Designing a nanobody against an Mth938 domain-containing protein

The target is an Mth938 domain-containing protein from birds (Neognathae): MSSPEIASLSWGQMKVKGCSTTYKDCKVWPGGSRTWDWRETGTNHSPGVQPADLEEVVKKGVKTLVIGRGMSEALQVPQSTVDYLKRNGIDVLVLQTEKAVAEYNALAARGVQVGGVFHSTC

The starting binder is a nanobody of 118 residues: EVQLVESGGGLVQPGGSLTLSCAASGSISDDDHMAWYRQAPGKKRELVAGIESDGYTGYADSVKGRFTISRDNAKNSVYLQMNSLRAEDTAVYYCAVGDDDGAVAEHWGQGTLVTVSS

Computed backbone of the complex, before any changes:
Amino acid sequence: MSSPEIASLSWGQMKVKGCSTTYKDCKVWPGGSRTWDWRETGTNHSPGVQPADLEEVVKKGVKTLVIGRGMSEALQVPQSTVDYLKRNGIDVLVLQTEKAVAEYNALAARGVQVGGVFHSTC
Amino acid sequence: EVQLVESGGGLVQPGGSLTLSCAASGSISDDDHMAWYRQAPGKKRELVAGIESDGYTGYADSVKGRFTISRDNAKNSVYLQMNSLRAEDTAVYYCAVGDDDGAVAEHWGQGTLVTVSS
Repeated sequence: MSSPEIASLSWGQMKVKGCSTTYKDCKVWPGGSRTWDWRETGTNHSPGVQPADLEEVVKKGVKTLVIGRGMSEALQVPQSTVDYLKRNGIDVLVLQTEKAVAEYNALAARGVQVGGVFHSTC
Repeated sequence: EVQLVESGGGLVQPGGSLTLSCAASGSISDDDHMAWYRQAPGKKRELVAGIESDGYTGYADSVKGRFTISRDNAKNSVYLQMNSLRAEDTAVYYCAVGDDDGAVAEHWGQGTLVTVSS
């Protein structure tokens, strides 16, 4: 399964190529995407992204996981979450969301098994 | 369905101030983000400022330090305090709201005109 291209990003809106859903917060993995619903895990901007937010993508067997921490970088990514990914043998990139999408798309275009979670507002 | 009503636009001198207001009606407040965009003649609509339900904010570089976004969740309202206005801030200003339940509904107000001219 290939990692889908993120077709567009603007504040509060993301589109994944081949998917009719428009996302605010988005999970992507080789072969799929869905809404990243923070209510499922109780995530807030602080203390930030939890391992629970990433488990679904990790279970898809990705080699690299890109975290878009918001257009203004307001979403925290604690060291414990980074360590969780490292323990699972996953290379992690934590970036401002515009840069995160660009890097994700570059990796996907090269055939890397890349996944991501992206926050398209603050 | 959500309804957005902007107010507070007008004619102002360079260096002046205005406060824009936007009231949202309908069911949007528990998982929303609210924002101000602007569109000058012949230009693409651009983000000015955004605010999340928990109060986190973001600003376009062109307005940082001059504009402040705020919200009143009890009233489902968002405000834009614009200070040190410049001619290049002249635009129609639009309030927007989105939800995050996996479908993004793009809701826009009718806009309010801000003209910065001596």

Numbering runs sequentially along each chain and follows no antibody scheme. All structures and binding outcomes here are computational estimates, and none has been measured.

The site is made largely of target loops. In the starting model, binder A35 and L47 lie against target W11. In the binder's second variable loop, CDR2, E52, D54 and Y56 gather around target H45 and the terminal C122. CDR1 reaches target K24 and R39, while CDR3 meets target Q13 and K24. Each trial mutates the best binder so far, called the reference, and is compared with it.

Trial 1 is G58V, at a CDR2 glycine that only grazes target S72 and C122. Predicted affinity increases, and the variant becomes the reference. The valine rests against target W11, S72 and C122, and the backbone of binder T57 gains a hydrogen bond to target S72. In this background, adding a side chain probably helps seat CDR2.

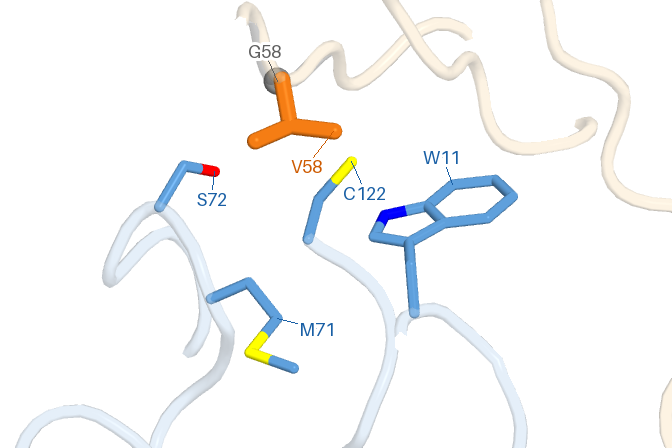
G58V beside target W11, M71, S72 and C122, with the old residue gray, the new one orange and the target residues blue. Here and below, any dashes link polar atoms that lie close in one sampled model; only those that persist from model to model count as bonds in the text.

Trial 2 is G50P, at a CDR2 glycine in faint contact with target W11. The model expects diminished binding, so glycine stays. Proline does press against W11, but the binder shifts. Despite some new contacts, its H33 leaves target K24 and T121, and its E52 loses the hydrogen bond to target H45. The rigid ring seems to fit only by displacing its neighbors.

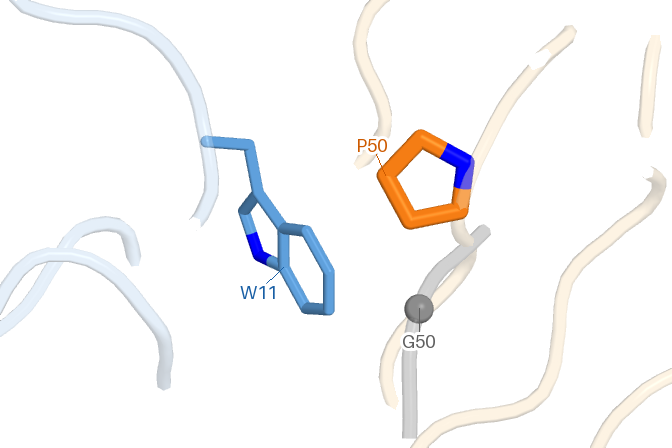
G50P beside target W11.

Trial 3 is A103E, in CDR3, where alanine just brushes target T22. Binding is predicted to be greatly enhanced, and the mutation is kept. The glutamate itself only skims target T21 and T22. Elsewhere, binder H33 gains packing and a hydrogen bond with target G12, and the backbone of binder G102 bonds to target T35. The benefit may therefore be indirect, arising from how the loops settle.

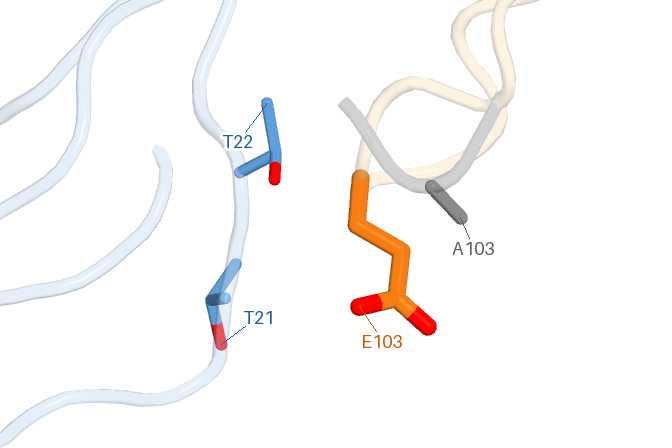
A103E beside target T21 and T22.

Trial 4 is Y56F/E103M. The tyrosine lies against target H45, A74 and C122, and the glutamate sits at the edge of target T21 and T22. The modelled association deteriorates sharply, and the pair is dropped. F56 keeps the same partners without the hydroxyl, while M103 grazes target W11 and Q13. Binder H33 loses its bond to target G12, and binder V58 and D100 lose some packing. Removing the glutamate may undo the previous gain, but the two effects cannot be separated.

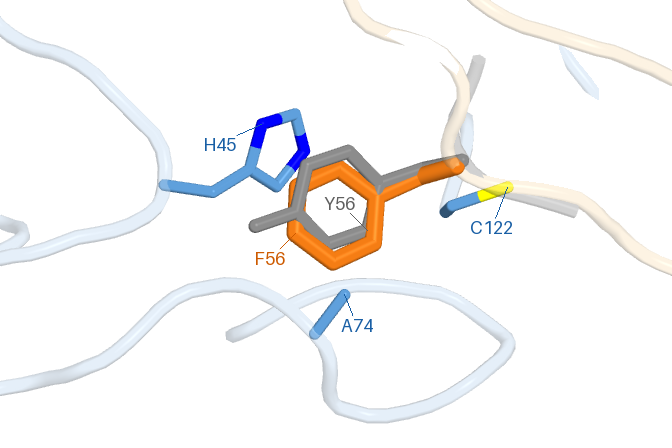
Y56F beside target H45, A74 and C122.

Trial 5 is A105T, at a CDR3 position with no consistent target contact. The mutation strengthens the predicted interaction and joins the reference. Threonine makes no consistent contact either, so the contacts do not explain the gain.

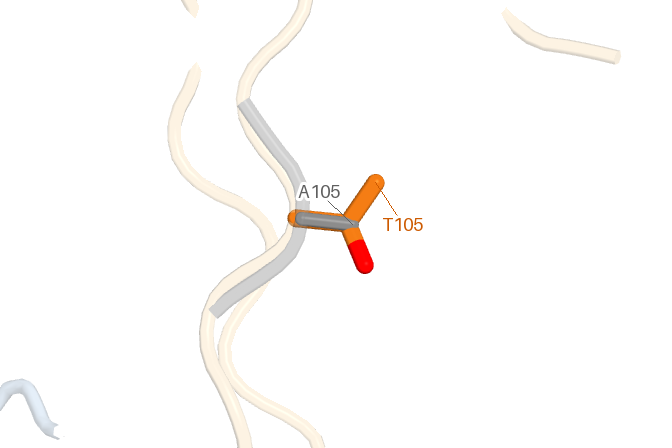
A105T, with no target residue near enough to be drawn.

Trial 6 is V104A. This CDR3 valine lies against target T22 and K24 and forms a backbone-to-backbone hydrogen bond with T22. Computed affinity decreases steeply, so valine stays. Alanine keeps that bond but touches target Q13 in place of K24. Binder G102 trades its bond to target T35 for bonds to target K24 and D25, and a salt bridge to K24 passes from binder D31 to D100. The branched valine probably holds the loop in a more favorable arrangement.

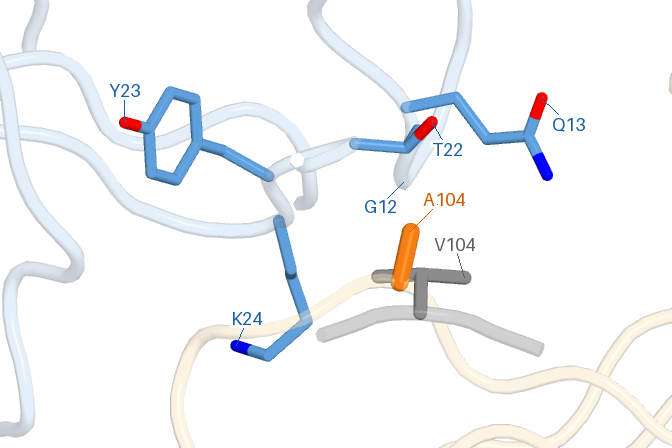
V104A beside target Q13, T22, Y23 and K24.

Trial 7 is V58N, replacing the valine that meets target W11, S72 and C122. The model expects essentially unaltered binding, and the reference stands. Asparagine hydrogen-bonds to W11 and S72 while still touching C122, which suggests that this spot accepts polar and nonpolar side chains alike.

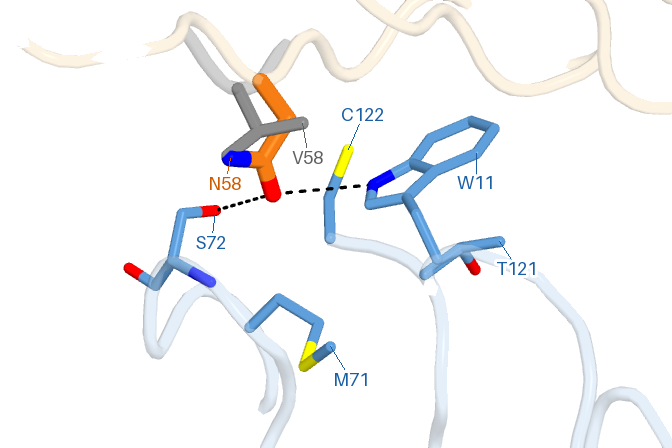
V58N beside target W11, M71, S72 and C122.

Trial 8 is E52Y. The glutamate hydrogen-bonds to target H45, H119 and T121 and to the backbone of target C122. Predicted binding is greatly reduced, and the mutation is discarded. The variant cannot be placed reliably, so its contacts are unknown. A carboxylate can accept several hydrogen bonds in a small space, which a bulky phenol is unlikely to reproduce.

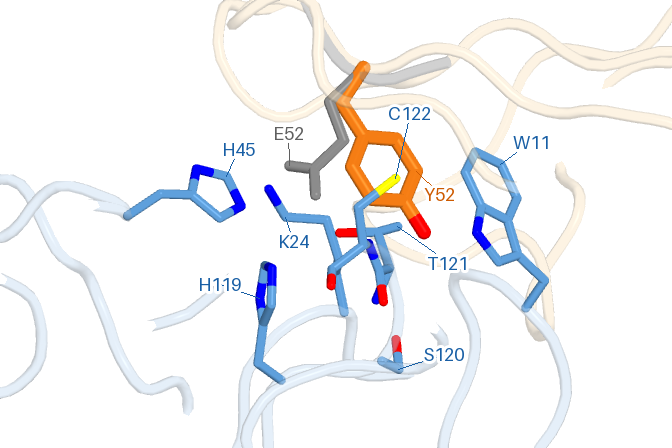
E52Y overlaid on the reference pose, near target H45, H119, T121 and C122.

Trial 9 is V58K, again at the valine against target W11, S72 and C122. The association seems to hold in the model, and valine is retained. Lysine lies along target W11 and M71, where the hydrocarbon part of its side chain may stand in for the valine.

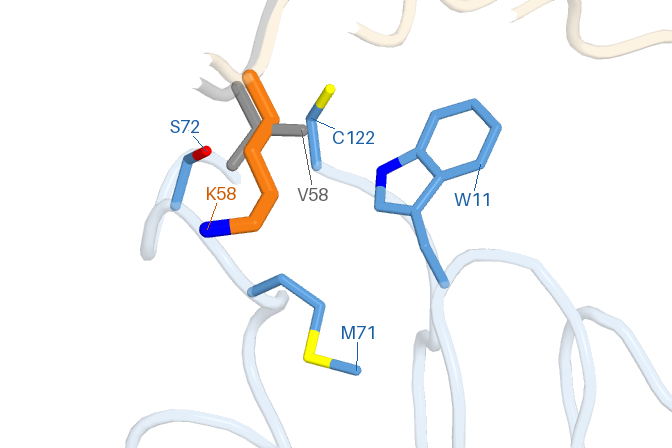
V58K beside target W11, M71, S72 and C122.

Trial 10 is D31N/G102T. In the reference, the CDR1 aspartate forms a salt bridge with target K24 close to the like-charged target D25, and the glycine backbone bonds to target T35. The pair weakens the predicted interaction and is not kept. N31 hardly reaches K24, T102 preserves the backbone bond, and binder D101 gains a salt bridge with target R39. Either the lost charge or the lost glycine flexibility could be responsible.

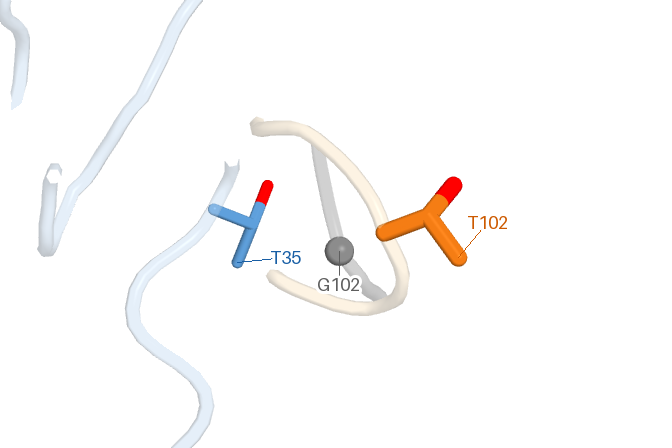
G102T beside target T35.

Trial 11 is E106R, at a CDR3 glutamate that hydrogen-bonds to target Q13. Predicted affinity is roughly maintained, and the reference is unchanged. Arginine lies against Q13 and bonds to the backbone of target W11. Since reversing the charge matters so little, the site probably has no strong charge preference here.

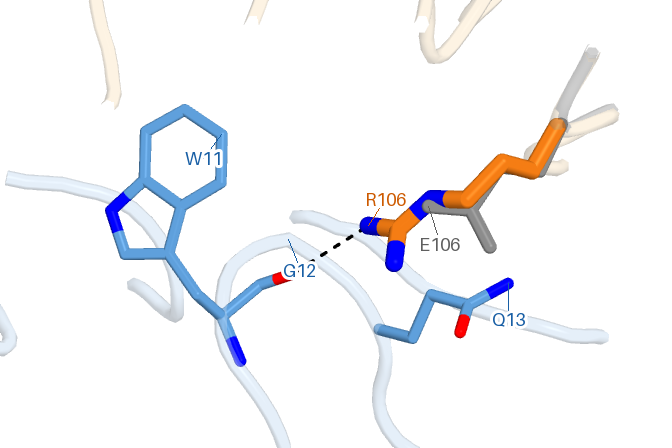
E106R beside target W11, G12 and Q13.

Trial 12 is G50Y, at the glycine that lightly touches target W11. The model expects severely diminished binding, so glycine stays. No dependable structure of the complex emerges. Together with the proline result, this suggests that there is little room for a ring at this position.

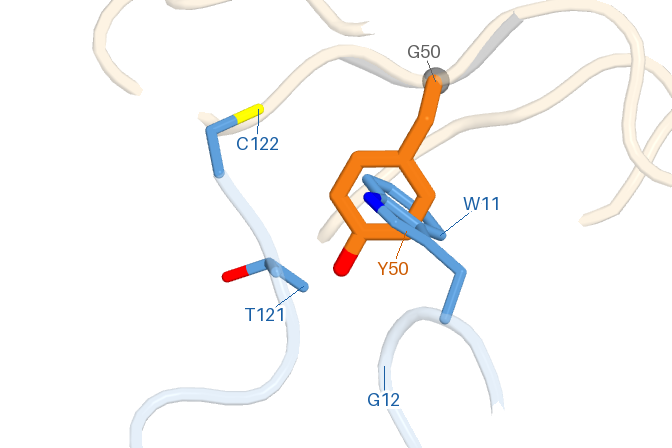
G50Y overlaid on the reference pose, near target W11, G12, T121 and C122.

Trial 13 is V104L, at the valine resting on target T22 and K24. Binding is computed to be reduced, and valine again stays. Leucine keeps the backbone bond and touches target Q13, T22 and Y23, but like alanine it loses K24. With both a smaller and a larger side chain faring worse, shape appears to matter more than hydrophobic bulk.

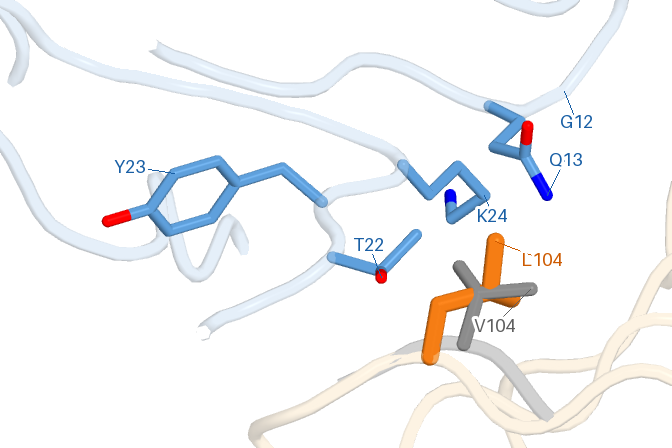
V104L beside target Q13, T22, Y23 and K24.

Trial 14 is D54Y, at the CDR2 aspartate that hydrogen-bonds to target H45. The modelled association deteriorates greatly, and the mutation is dropped. The binder's placement is too uncertain to assign new contacts. A short hydrogen-bond acceptor plausibly suits the histidine better than a large aromatic ring does.

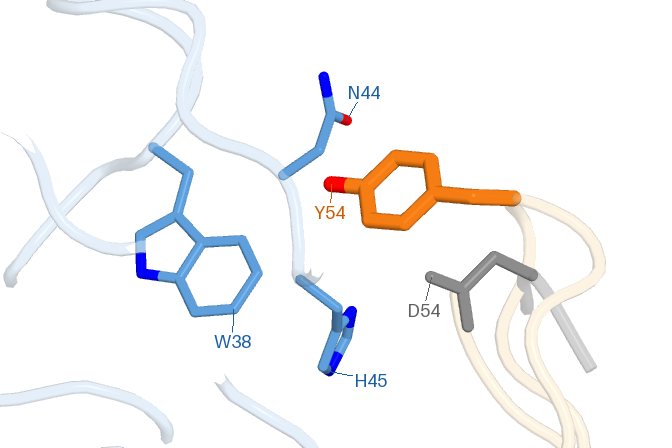
D54Y beside target W38, N44 and H45.

Trial 15 is G98L/E106M, both in CDR3. The glycine has no lasting target contact, and the glutamate bonds to target Q13. The pair strengthens the predicted interaction, and both mutations enter the reference. L98 settles against target W11 and G12, M106 only brushes Q13, and binder V104 gains target Y23. Binder D31 loses its salt bridge to target K24, and binder H33 leaves W11 and G12. Covering the tryptophan with leucine is a plausible source of the gain, although neither mutation is tested alone.

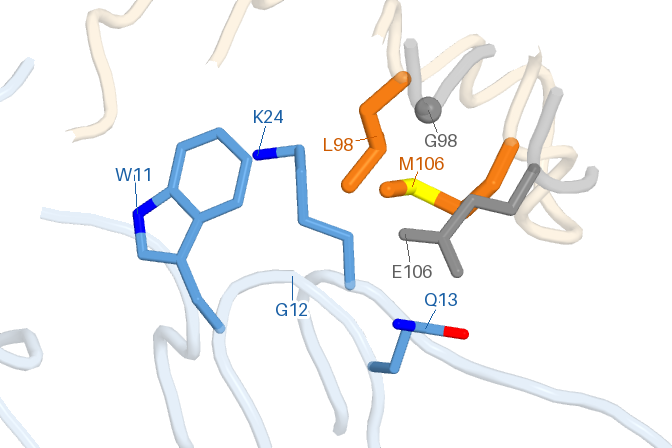
G98L/E106M beside target W11, G12, Q13 and K24.

Trial 16 is V58G, restoring glycine where the valine now touches target W11, M71, S72 and C122. Computed affinity is about the same, and the reference keeps valine. Glycine makes only faint contact, and binder T57 loses its bond to S72. The contacts do not explain why this costs so little, given trial 1. Perhaps the intervening CDR3 mutations make this support less necessary.

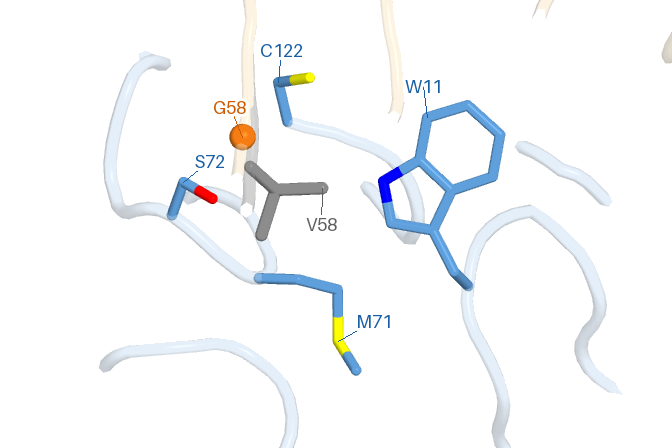
V58G beside target W11, M71, S72 and C122.

Trial 17 is E52H/G102R. The glutamate bonds to target H45, H119, T121 and C122, and the glycine backbone to target T35. The model expects much weaker binding, and both mutations are discarded. H52 touches H45 but makes none of the glutamate's hydrogen bonds, whereas R102 keeps the bond to T35. Binder H33 and D54 gain bonds, while binder A35, T57 and V58 lose contacts. The missing glutamate network is the likely cause, in line with E52Y, though the arginine may contribute.

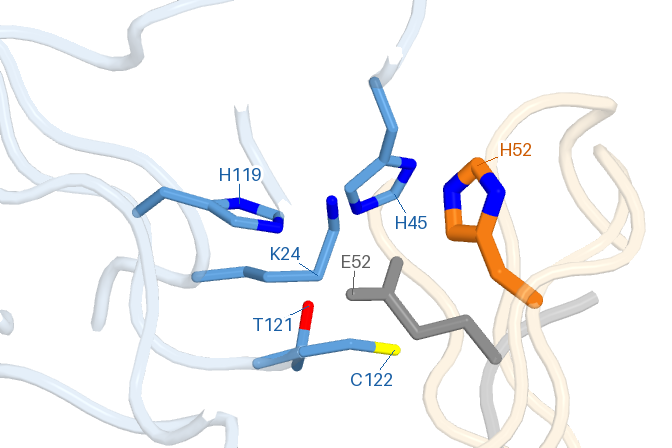
E52H beside target H45, H119, T121 and C122.

Trial 18 is G50Y in the current reference, where the glycine grazes target W11 and C122. Predicted binding is greatly reduced, and glycine is retained. Once more the variant has no reliable placement, so the apparent shortage of room persists after the changes in CDR3.

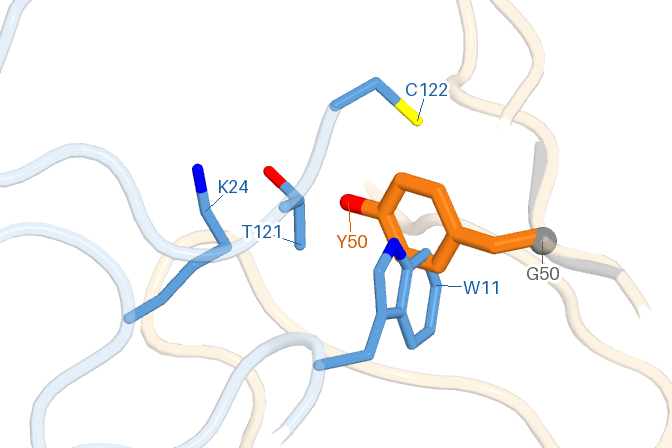
G50Y overlaid on the reference pose, near target W11, K24, T121 and C122.

Trial 19 is I51L/Y56L. The isoleucine scarcely reaches target W11, and the tyrosine rests on target H45 and A74. The modelled association deteriorates sharply, and the reference stands. L51 remains marginal, while L56 keeps H45 but exchanges A74 for target C122. Binder T57 loses its bond to target S72, and binder V58 leaves target M71. A flat ring may fit position 56 better, but the change at 51 could also disturb CDR2.

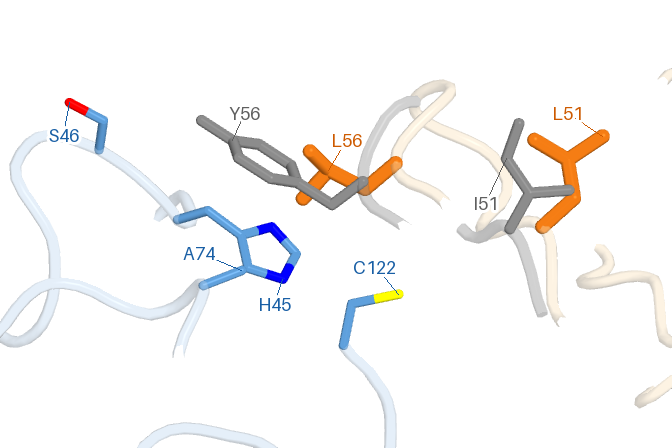
I51L/Y56L beside target H45, S46, A74 and C122.

The best design overall is the reference from trial 15, carrying G58V/G98L/A103E/A105T/E106M. It is predicted to bind far better than the starting nanobody, and its interface is modelled with confidence.

Its sequence is: EVQLVESGGGLVQPGGSLTLSCAASGSISDDDHMAWYRQAPGKKRELVAGIESDGYTVYADSVKGRFTISRDNAKNSVYLQMNSLRAEDTAVYYCAVLDDDGEVTMHWGQGTLVTVSS

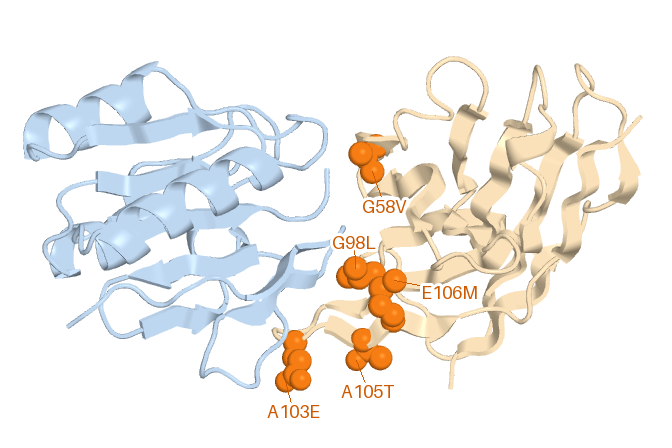
The final complex, with the target pale blue, the binder pale orange and the side chains that differ from the start as orange spheres.

The predictions favor a binder with acidic hydrogen-bond acceptors in CDR2: E52 for target H45, H119, T121 and C122, and D54 for target H45. Beside them they favor keeping binder Y56, although it is only ever replaced alongside another mutation. Around target W11 they favor aliphatic side chains, supplied by binder A35, L47, V58 and L98, the last introduced together with M106. Binder position 58 is tolerant in the later designs, and position 106 accepts either charge.

In CDR3, the predictions favor valine at 104, fitted against target T22, Y23 and K24, and retain G102, whose backbone bonds to target T35. Binder E103 and T105 also help predicted binding despite little or no direct contact. The changes to avoid in the binder are proline or tyrosine in place of G50, aromatic rings in place of E52 or D54, and shrinking or lengthening the side chain of V104.